# Mutating a minibinder against YdeP

A tryptophan, its broad ring carried on a helix near the end of the chain, is the most distinctive residue of this site on the bacterial protein YdeP. All structures and outcomes here are computed, and none has been tested by experiment.

Target sequence: MRYIGGKWKAVILIHLIEKKRYNELRKELPMVTERTISLQLKELEEDGLIIRTVHTDKPPLKVEYELTDFGKTLIPLLMNIAQWGKETAEKQDRISVAVGQ

Starting binder, 92 residues: DVEEKIAELFREFADEGGDLSEEGIRAFLDKLIEIISEESGVSKEELRKIADKFMEEAAKLAKENPDNPALFSLALELLTYLLFYFFLEENQ

Predicted starting complex, target first:
């Protein structure tokens, strides 16, 4: 079972409900190392869940990520998790809210 | 090592083809909830409520999207990883 394998893949998918540039994604997930984000983004692309688009030929490269059509079918599920995480964080200040909202 | 724990959990309840039957899915969820509850302190009742809501939406999505036969399995995997990471992984 490979679709969601890895610590941060599900969280990354939640943050890509809207298309994001790499730097935007990094800012939204400051607790995740650059190495981890890059590796898991590559695996998500290989699994057909996200699309990676490069916009420039010169550094700094402008790279964007968005969900594939298959990845978009997960949006209702991702929103359920995000809503639950938000409600749980409001009740218990100690639980990390990694899902964003 | 969370990934190995998750892989072992799926192996425990999967049939020989690597698939989970309806009975296997229920047993998987029961065991998952037990593990998370024992280690996080969150009650089994609260975890069951979360899991039930999530899988109900997954079933609705699967019915609405027949072109995606793996959607229910993906939803189960998503729930499993999120519960492990939200409740058992402290921080890296």
């Amino acid at each position: 079972m490979r679709y969601i394998g890895g610590k941060w893949k599900a969280v990354i998918l939640i943050h890509l409900i809207e298309k994001k540039r790499y730097n935007e994604l990094r800012k939204e997930l400051p607790m995740v190392t650059e190495r981890t984000i890059s590796l898991q983004l590559k695996e998500l692309e290989e699994d057909g869940l996200i699309i990676r688009t490069v916009h420039t030929d010169k550094p700094p490269l402008k790279v964007e990520y968005e969900l594939t059509d298959f990845g978009k079918t997960l949006i209702p599920l991702l929103m359920n998790i995000a809503q639950w995480g938000k409600e749980t964080a409001e009740k218990q200040d100690r639980i990390s809210v990694a899902v964003g909202q | 090592d969370v990934e190995e724990k998750i892989a072992e959990l799926f192996r425990e309840f999967a049939d020989e083809g690597g698939d989970l039957s309806e009975e296997g899915i229920r047993a998987f969820l029961d065991k998952l909830i037990e593990i998370i509850s024992e280690e996080s302190g969150v009650s089994k009742e609260e975890l069951r409520k979360i899991a039930d809501k999530f899988m109900e939406e997954a079933a609705k999505l699967a019915k609405e999207n027949p072109d995606n036969p793996a959607l229910f399995s993906l939803a189960l995997e998503l729930l499993t990883y999120l519960l492990f990471y939200f409740f058992l992984e402290e921080n890296q």

Each mutant is made from the best design so far, the incumbent, and compared with it. Mutations are always in the binder.

## S73L and L74A

Is it true that this mutant binds more poorly than the starting design?

Prediction: No, binding is comparable, and the start remains the incumbent. Both positions lie in binder helix 4, but neither design docks reliably, so there are no contacts to compare.

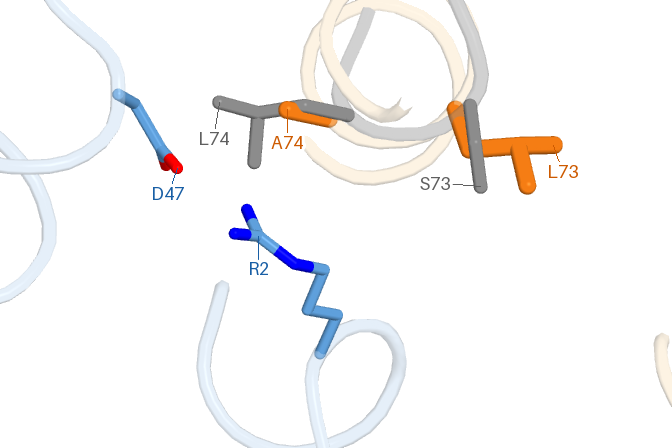
S73L and L74A near target Arg2 and Asp47, with the old binder laid onto the new pose, old side chains gray, new ones orange and target residues blue. These views use one predicted model apiece and draw its polar contacts as dashes; the discussion ignores those that don't recur across predictions.

## L88F

Does L88F reduce affinity?

Prediction: No, modelled affinity rises greatly, and L88F is kept. The binder now takes a definite pose. Yet its Phe88, in helix 4, makes no lasting target contact, so contacts do not explain the gain.

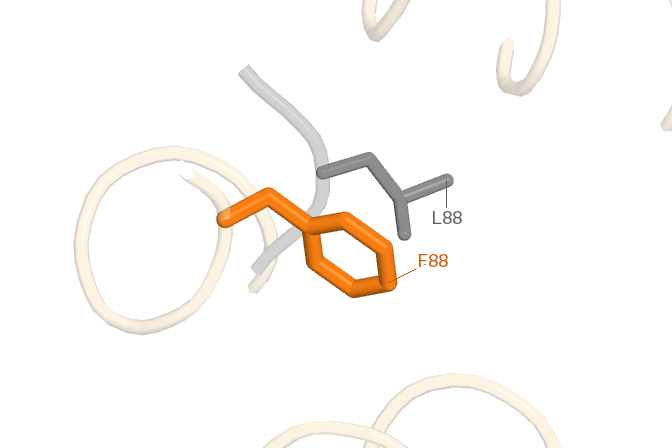
L88F, with no target residue near enough to draw.

## F86Y

Is the F86Y mutant a better binder than the incumbent?

Prediction: No, it is poorer, and Phe86 stays. This helix 4 ring rests against target Ala82, Gly85 and Lys86. Tyrosine hydrogen-bonds to the Ala82 backbone but leaves Lys86, and binder Glu90 loses its salt bridge to target Lys7. Accommodating the hydroxyl may cost more than its bond returns.

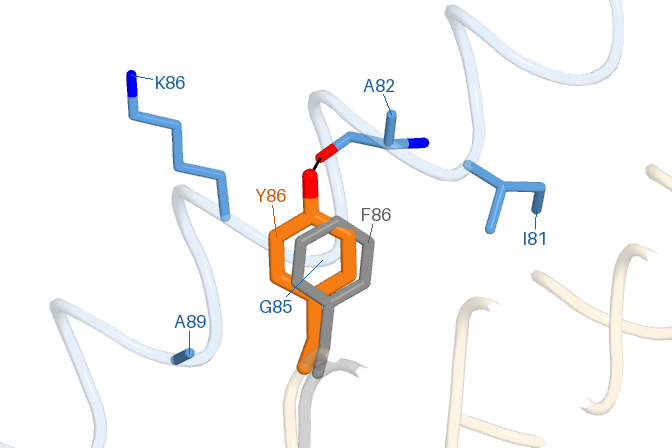
F86Y beside target Ala82, Gly85 and Lys86.

## I6Y and E57N

Is this mutant worse at binding than the incumbent?

Prediction: Yes, far worse, and it is dropped. Binder Ile6 in helix 1 grazes target Met1, while Glu57 in helix 3 lies against target Leu77. The mutant has no dependable pose, and neither mutation can be blamed alone.

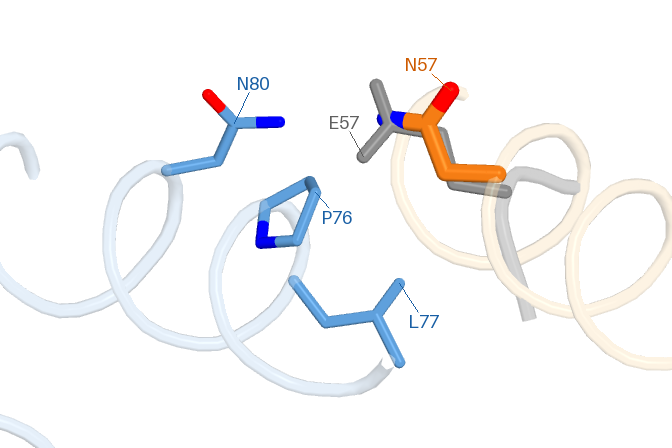
E57N laid onto the earlier pose, near target Pro76, Leu77 and Asn80.

## L74E

Briefly, what does L74E do to binding?

Prediction: It impairs it severely, so Leu74 stays. This helix 4 leucine touches target Leu49 and Phe70, and with glutamate, reliable docking is lost. A charge probably suits that greasy patch badly, especially with target Asp47 nearby.

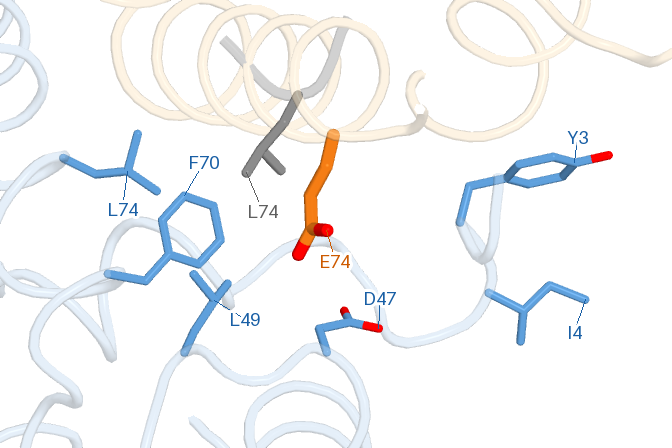
L74E among target Asp47, Leu49 and Phe70.

## F54L and L83Q

Are these mutations a help, a hindrance or neither?

Prediction: A large hindrance, and both are discarded. Binder Phe54 in helix 3 covers target Leu77 and Ile81, and Leu83 in helix 4 meets target Trp84. Shrinking one and making the other polar plausibly erodes hydrophobic contact, though either could account for the loss of a settled pose.

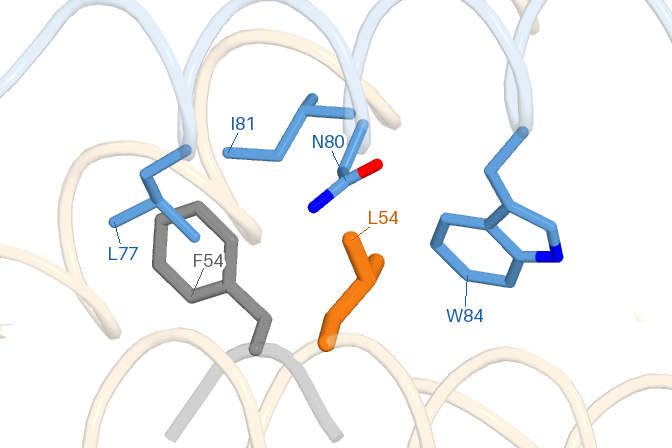
F54L near target Leu77, Ile81 and Trp84.

## I50Y and L78W

Is it true that this mutant binds more poorly than the incumbent?

Prediction: Yes, and it is not kept. In helix 3, binder Ile50 contacts target Ile81 and Trp84; tyrosine gives up Ile81 and hydrogen-bonds to target Glu87 and Lys91. In helix 4, Trp78 retains leucine's contacts with target Ala10 and Leu78 and adds Leu13, Leu49 and Leu74. The pose shifts, taking binder Glu46 and Phe87 off target Trp84, so the added bulk may displace useful packing.

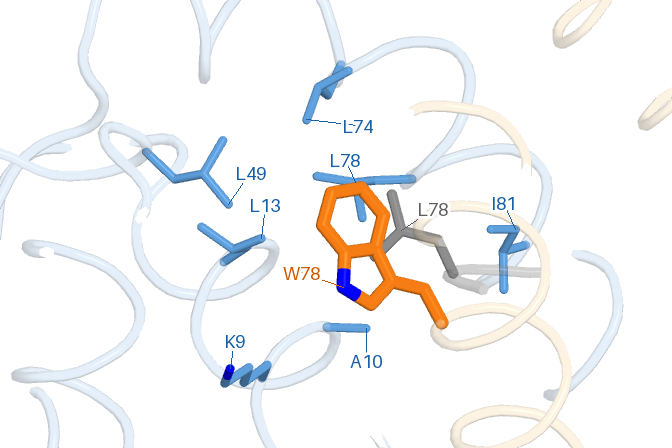
L78W among target Ala10, Leu13, Leu49, Leu74 and Leu78.

## I50W

Does I50W reduce affinity?

Prediction: Yes, expected affinity falls sharply, and Ile50 stays. No convincing pose remains. The space that isoleucine fills against target Ile81 and Trp84 seems too tight for a large ring, consistent with tyrosine losing Ile81 in the previous mutant.

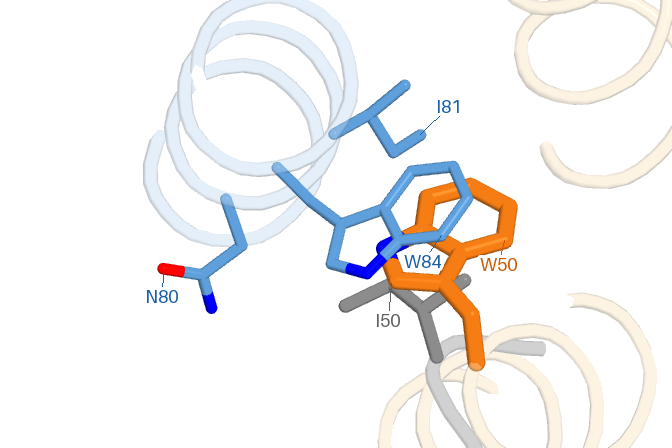
I50W beside target Asn80, Ile81 and Trp84.

## Y81D

Is the Y81D mutant a better binder than the incumbent?

Prediction: Yes, and it becomes the incumbent. Binder Tyr81 in helix 4 leans on target Gly6 and Lys7. In a shifted pose, aspartate hydrogen-bonds to target Tyr3 and the backbone of Lys9 and Ala10. Those two lie in a helix's first turn, where free amide groups can welcome a carboxylate, a likely reason for the gain.

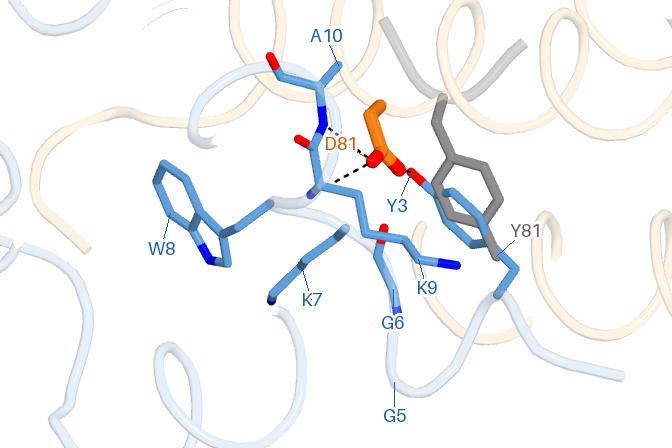
Y81D with target Tyr3, Lys7, Lys9 and Ala10.

## N68Q and L74I

Is this mutant worse at binding than the incumbent?

Prediction: No, it is better, and both mutations carry forward. Binder loop residue 68 still touches target Phe70, and residue 74 still touches target Asp47 and Phe70. Elsewhere, binder Leu47 and Leu83 gain contact with target Trp84, and binder Ile50 with target Ile81. Better seating may be responsible, but neither mutation earns sole credit.

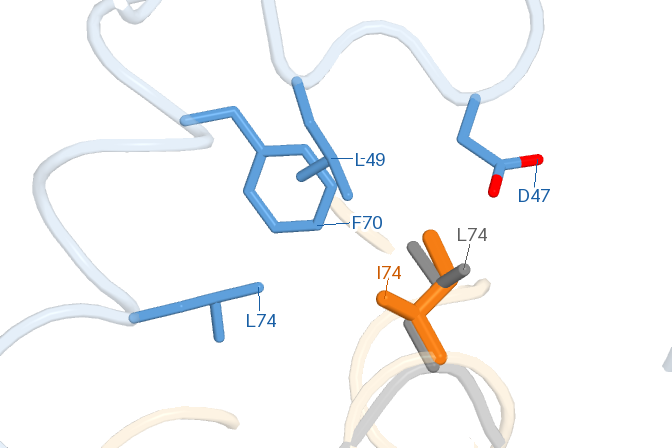
L74I near target Asp47, Leu49 and Phe70.

## R11M and G41A

Briefly, how do these mutations affect binding?

Prediction: They impair it and are dropped. In binder helix 1, Arg11 brushes target Ile4, whereas methionine brushes Met1. Binder loop residue 41 hardly reaches target Gln92 either way. Binder Ile6 and Thr80 both lose target Tyr3, which may explain the decline.

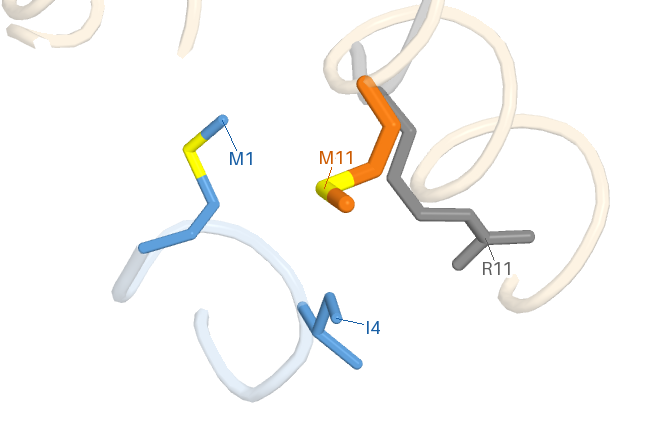
R11M near target Met1 and Ile4.

## E46D and E57M

What is the verdict on this pair: help, hindrance or neither?

Prediction: A help, and both helix 3 mutations are kept. Binder Glu46 packs against and hydrogen-bonds to target Trp84; Asp46 bonds to it through its own backbone and forms a salt bridge with target Lys91. Met57 extends glutamate's contact with target Leu77 to Pro76 and Asn80, plausibly suiting this largely nonpolar stretch. Either mutation could supply the gain.

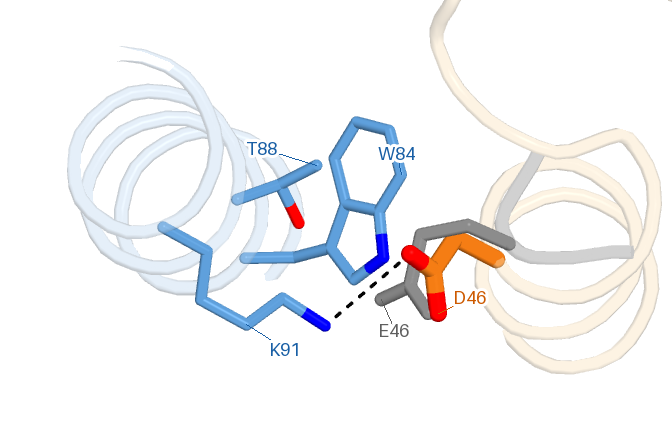
E46D with target Trp84, Thr88 and Lys91.

## E3R and E64Q

Is it true that this mutant binds more poorly than the incumbent?

Prediction: No, binding is comparable, and the incumbent stands. Binder residue 3, in helix 1, trades a salt bridge with target Lys7 for contact with Gly5 and a hydrogen bond to the Gly6 backbone, perhaps an even exchange. Binder residue 64, in helix 3, has no stable contact in either form.

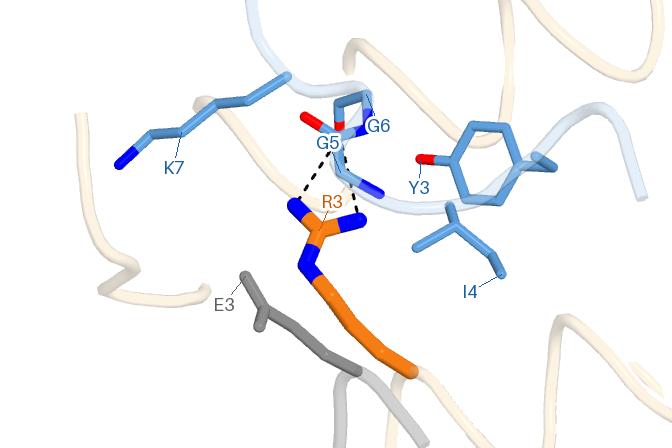
E3R beside target Gly5, Gly6 and Lys7.

## L71F

Does L71F reduce affinity?

Prediction: Yes, computed affinity decreases, so Leu71 stays. Both side chains reach from helix 4 to target Phe70 and Leu74, so the contacts leave the loss unexplained.

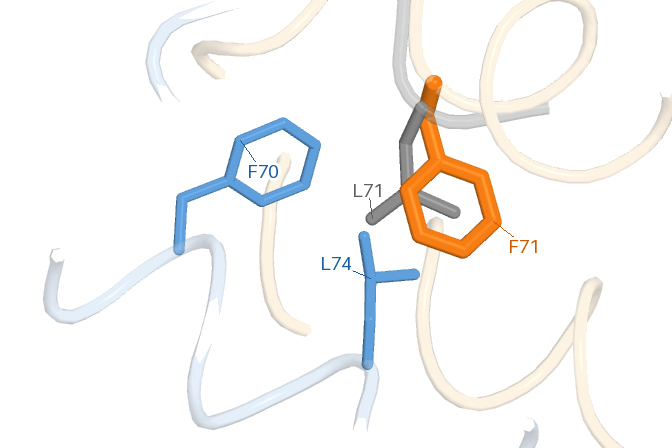
L71F against target Phe70 and Leu74.

## V42L and D81Y

Is this mutant a better binder than the incumbent?

Prediction: No, it is much poorer and is discarded. Docking becomes uncertain. Binder Val42, in a loop, only skims target Thr88 and Gln92, while Asp81 bonds to the backbone of target Lys9 and Ala10. Losing those bonds probably hurts, but earlier designs dock with Tyr81, so Leu42 or the intervening mutations may also matter.

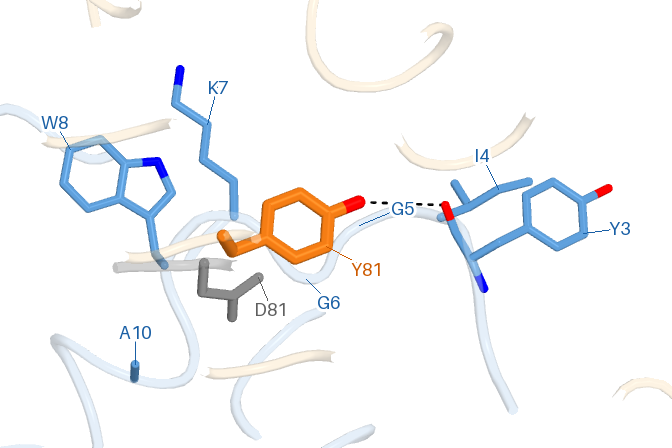
D81Y near target Tyr3, Lys7 and Ala10.

## F10W and E89P

Is this mutant worse at binding than the incumbent?

Prediction: No, it is equivalent, and the incumbent remains. Either ring at binder position 10, in helix 1, rests on target Tyr3. Binder loop residue Glu89 grazes target Trp8, whereas the proline's backbone hydrogen-bonds to target Lys7, with no evident net benefit.

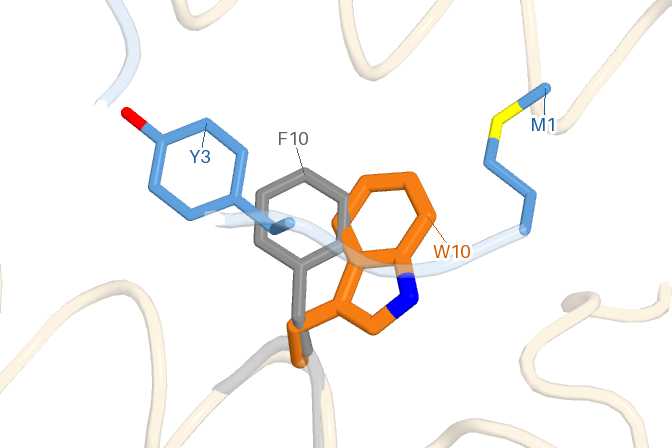
F10W near target Met1 and Tyr3.

## F87K and E89K

Briefly, what do these mutations do to binding?

Prediction: They impair it greatly and are dropped. Binder Phe87, in helix 4, nestles against target Trp84, Thr88 and Ala89. Neither new lysine holds a target contact, and binder Phe86 loses target Lys86. Since Glu89 hardly touches the target, the missing ring is the likelier cause, though it is not tested alone.

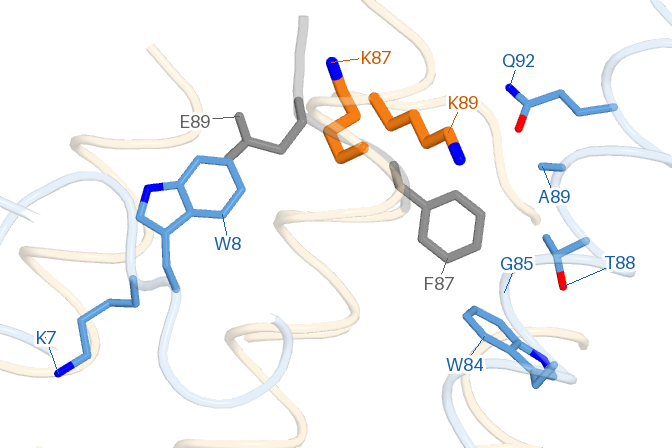
F87K and E89K with target Trp8, Trp84, Thr88 and Ala89.

## The resulting design

The best design carries L88F, Y81D, N68Q, L74I, E46D and E57M. Its interface is confidently modelled, and it is predicted to bind far better than the start.

Final sequence: DVEEKIAELFREFADEGGDLSEEGIRAFLDKLIEIISEESGVSKEDLRKIADKFMEMAAKLAKENPDQPALFSIALELLTDLLFYFFFEENQ

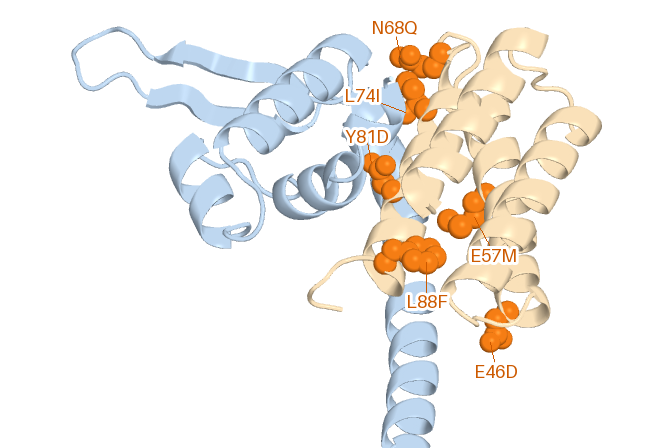
The final complex, with the target pale blue, the binder pale orange and side chains that differ from the start as orange spheres.

## What YdeP wants from a binder

The predictions favor a hydrophobic face on binder helices 3 and 4. Binder Leu47, Ile50, Leu83 and Phe87 gather around target Trp84, with binder Phe86 alongside. Binder Phe54 and Met57 cover target Leu77, aliphatic side chains at binder positions 71 and 74 meet target Phe70, and binder Leu78 reaches target Ala10 and Leu13.

They also favor a well-placed charge: aspartate at binder position 81, facing the backbone of target Lys9 and Ala10. Binder Asp46 pairs with target Lys91, though its own contribution is unresolved. Phenylalanine is strongly preferred to leucine at binder position 88 despite lacking a steady contact, while positions 3, 10 and 64 appear tolerant.

The predictions disfavor larger rings at binder positions 50 and 71, a hydroxyl on the ring at 86 and a negative charge at 74. Paired mutations also caution against polar replacements at 83 and 87. Extra bulk or a new hydrogen bond seems to offer little when it unsettles existing contacts.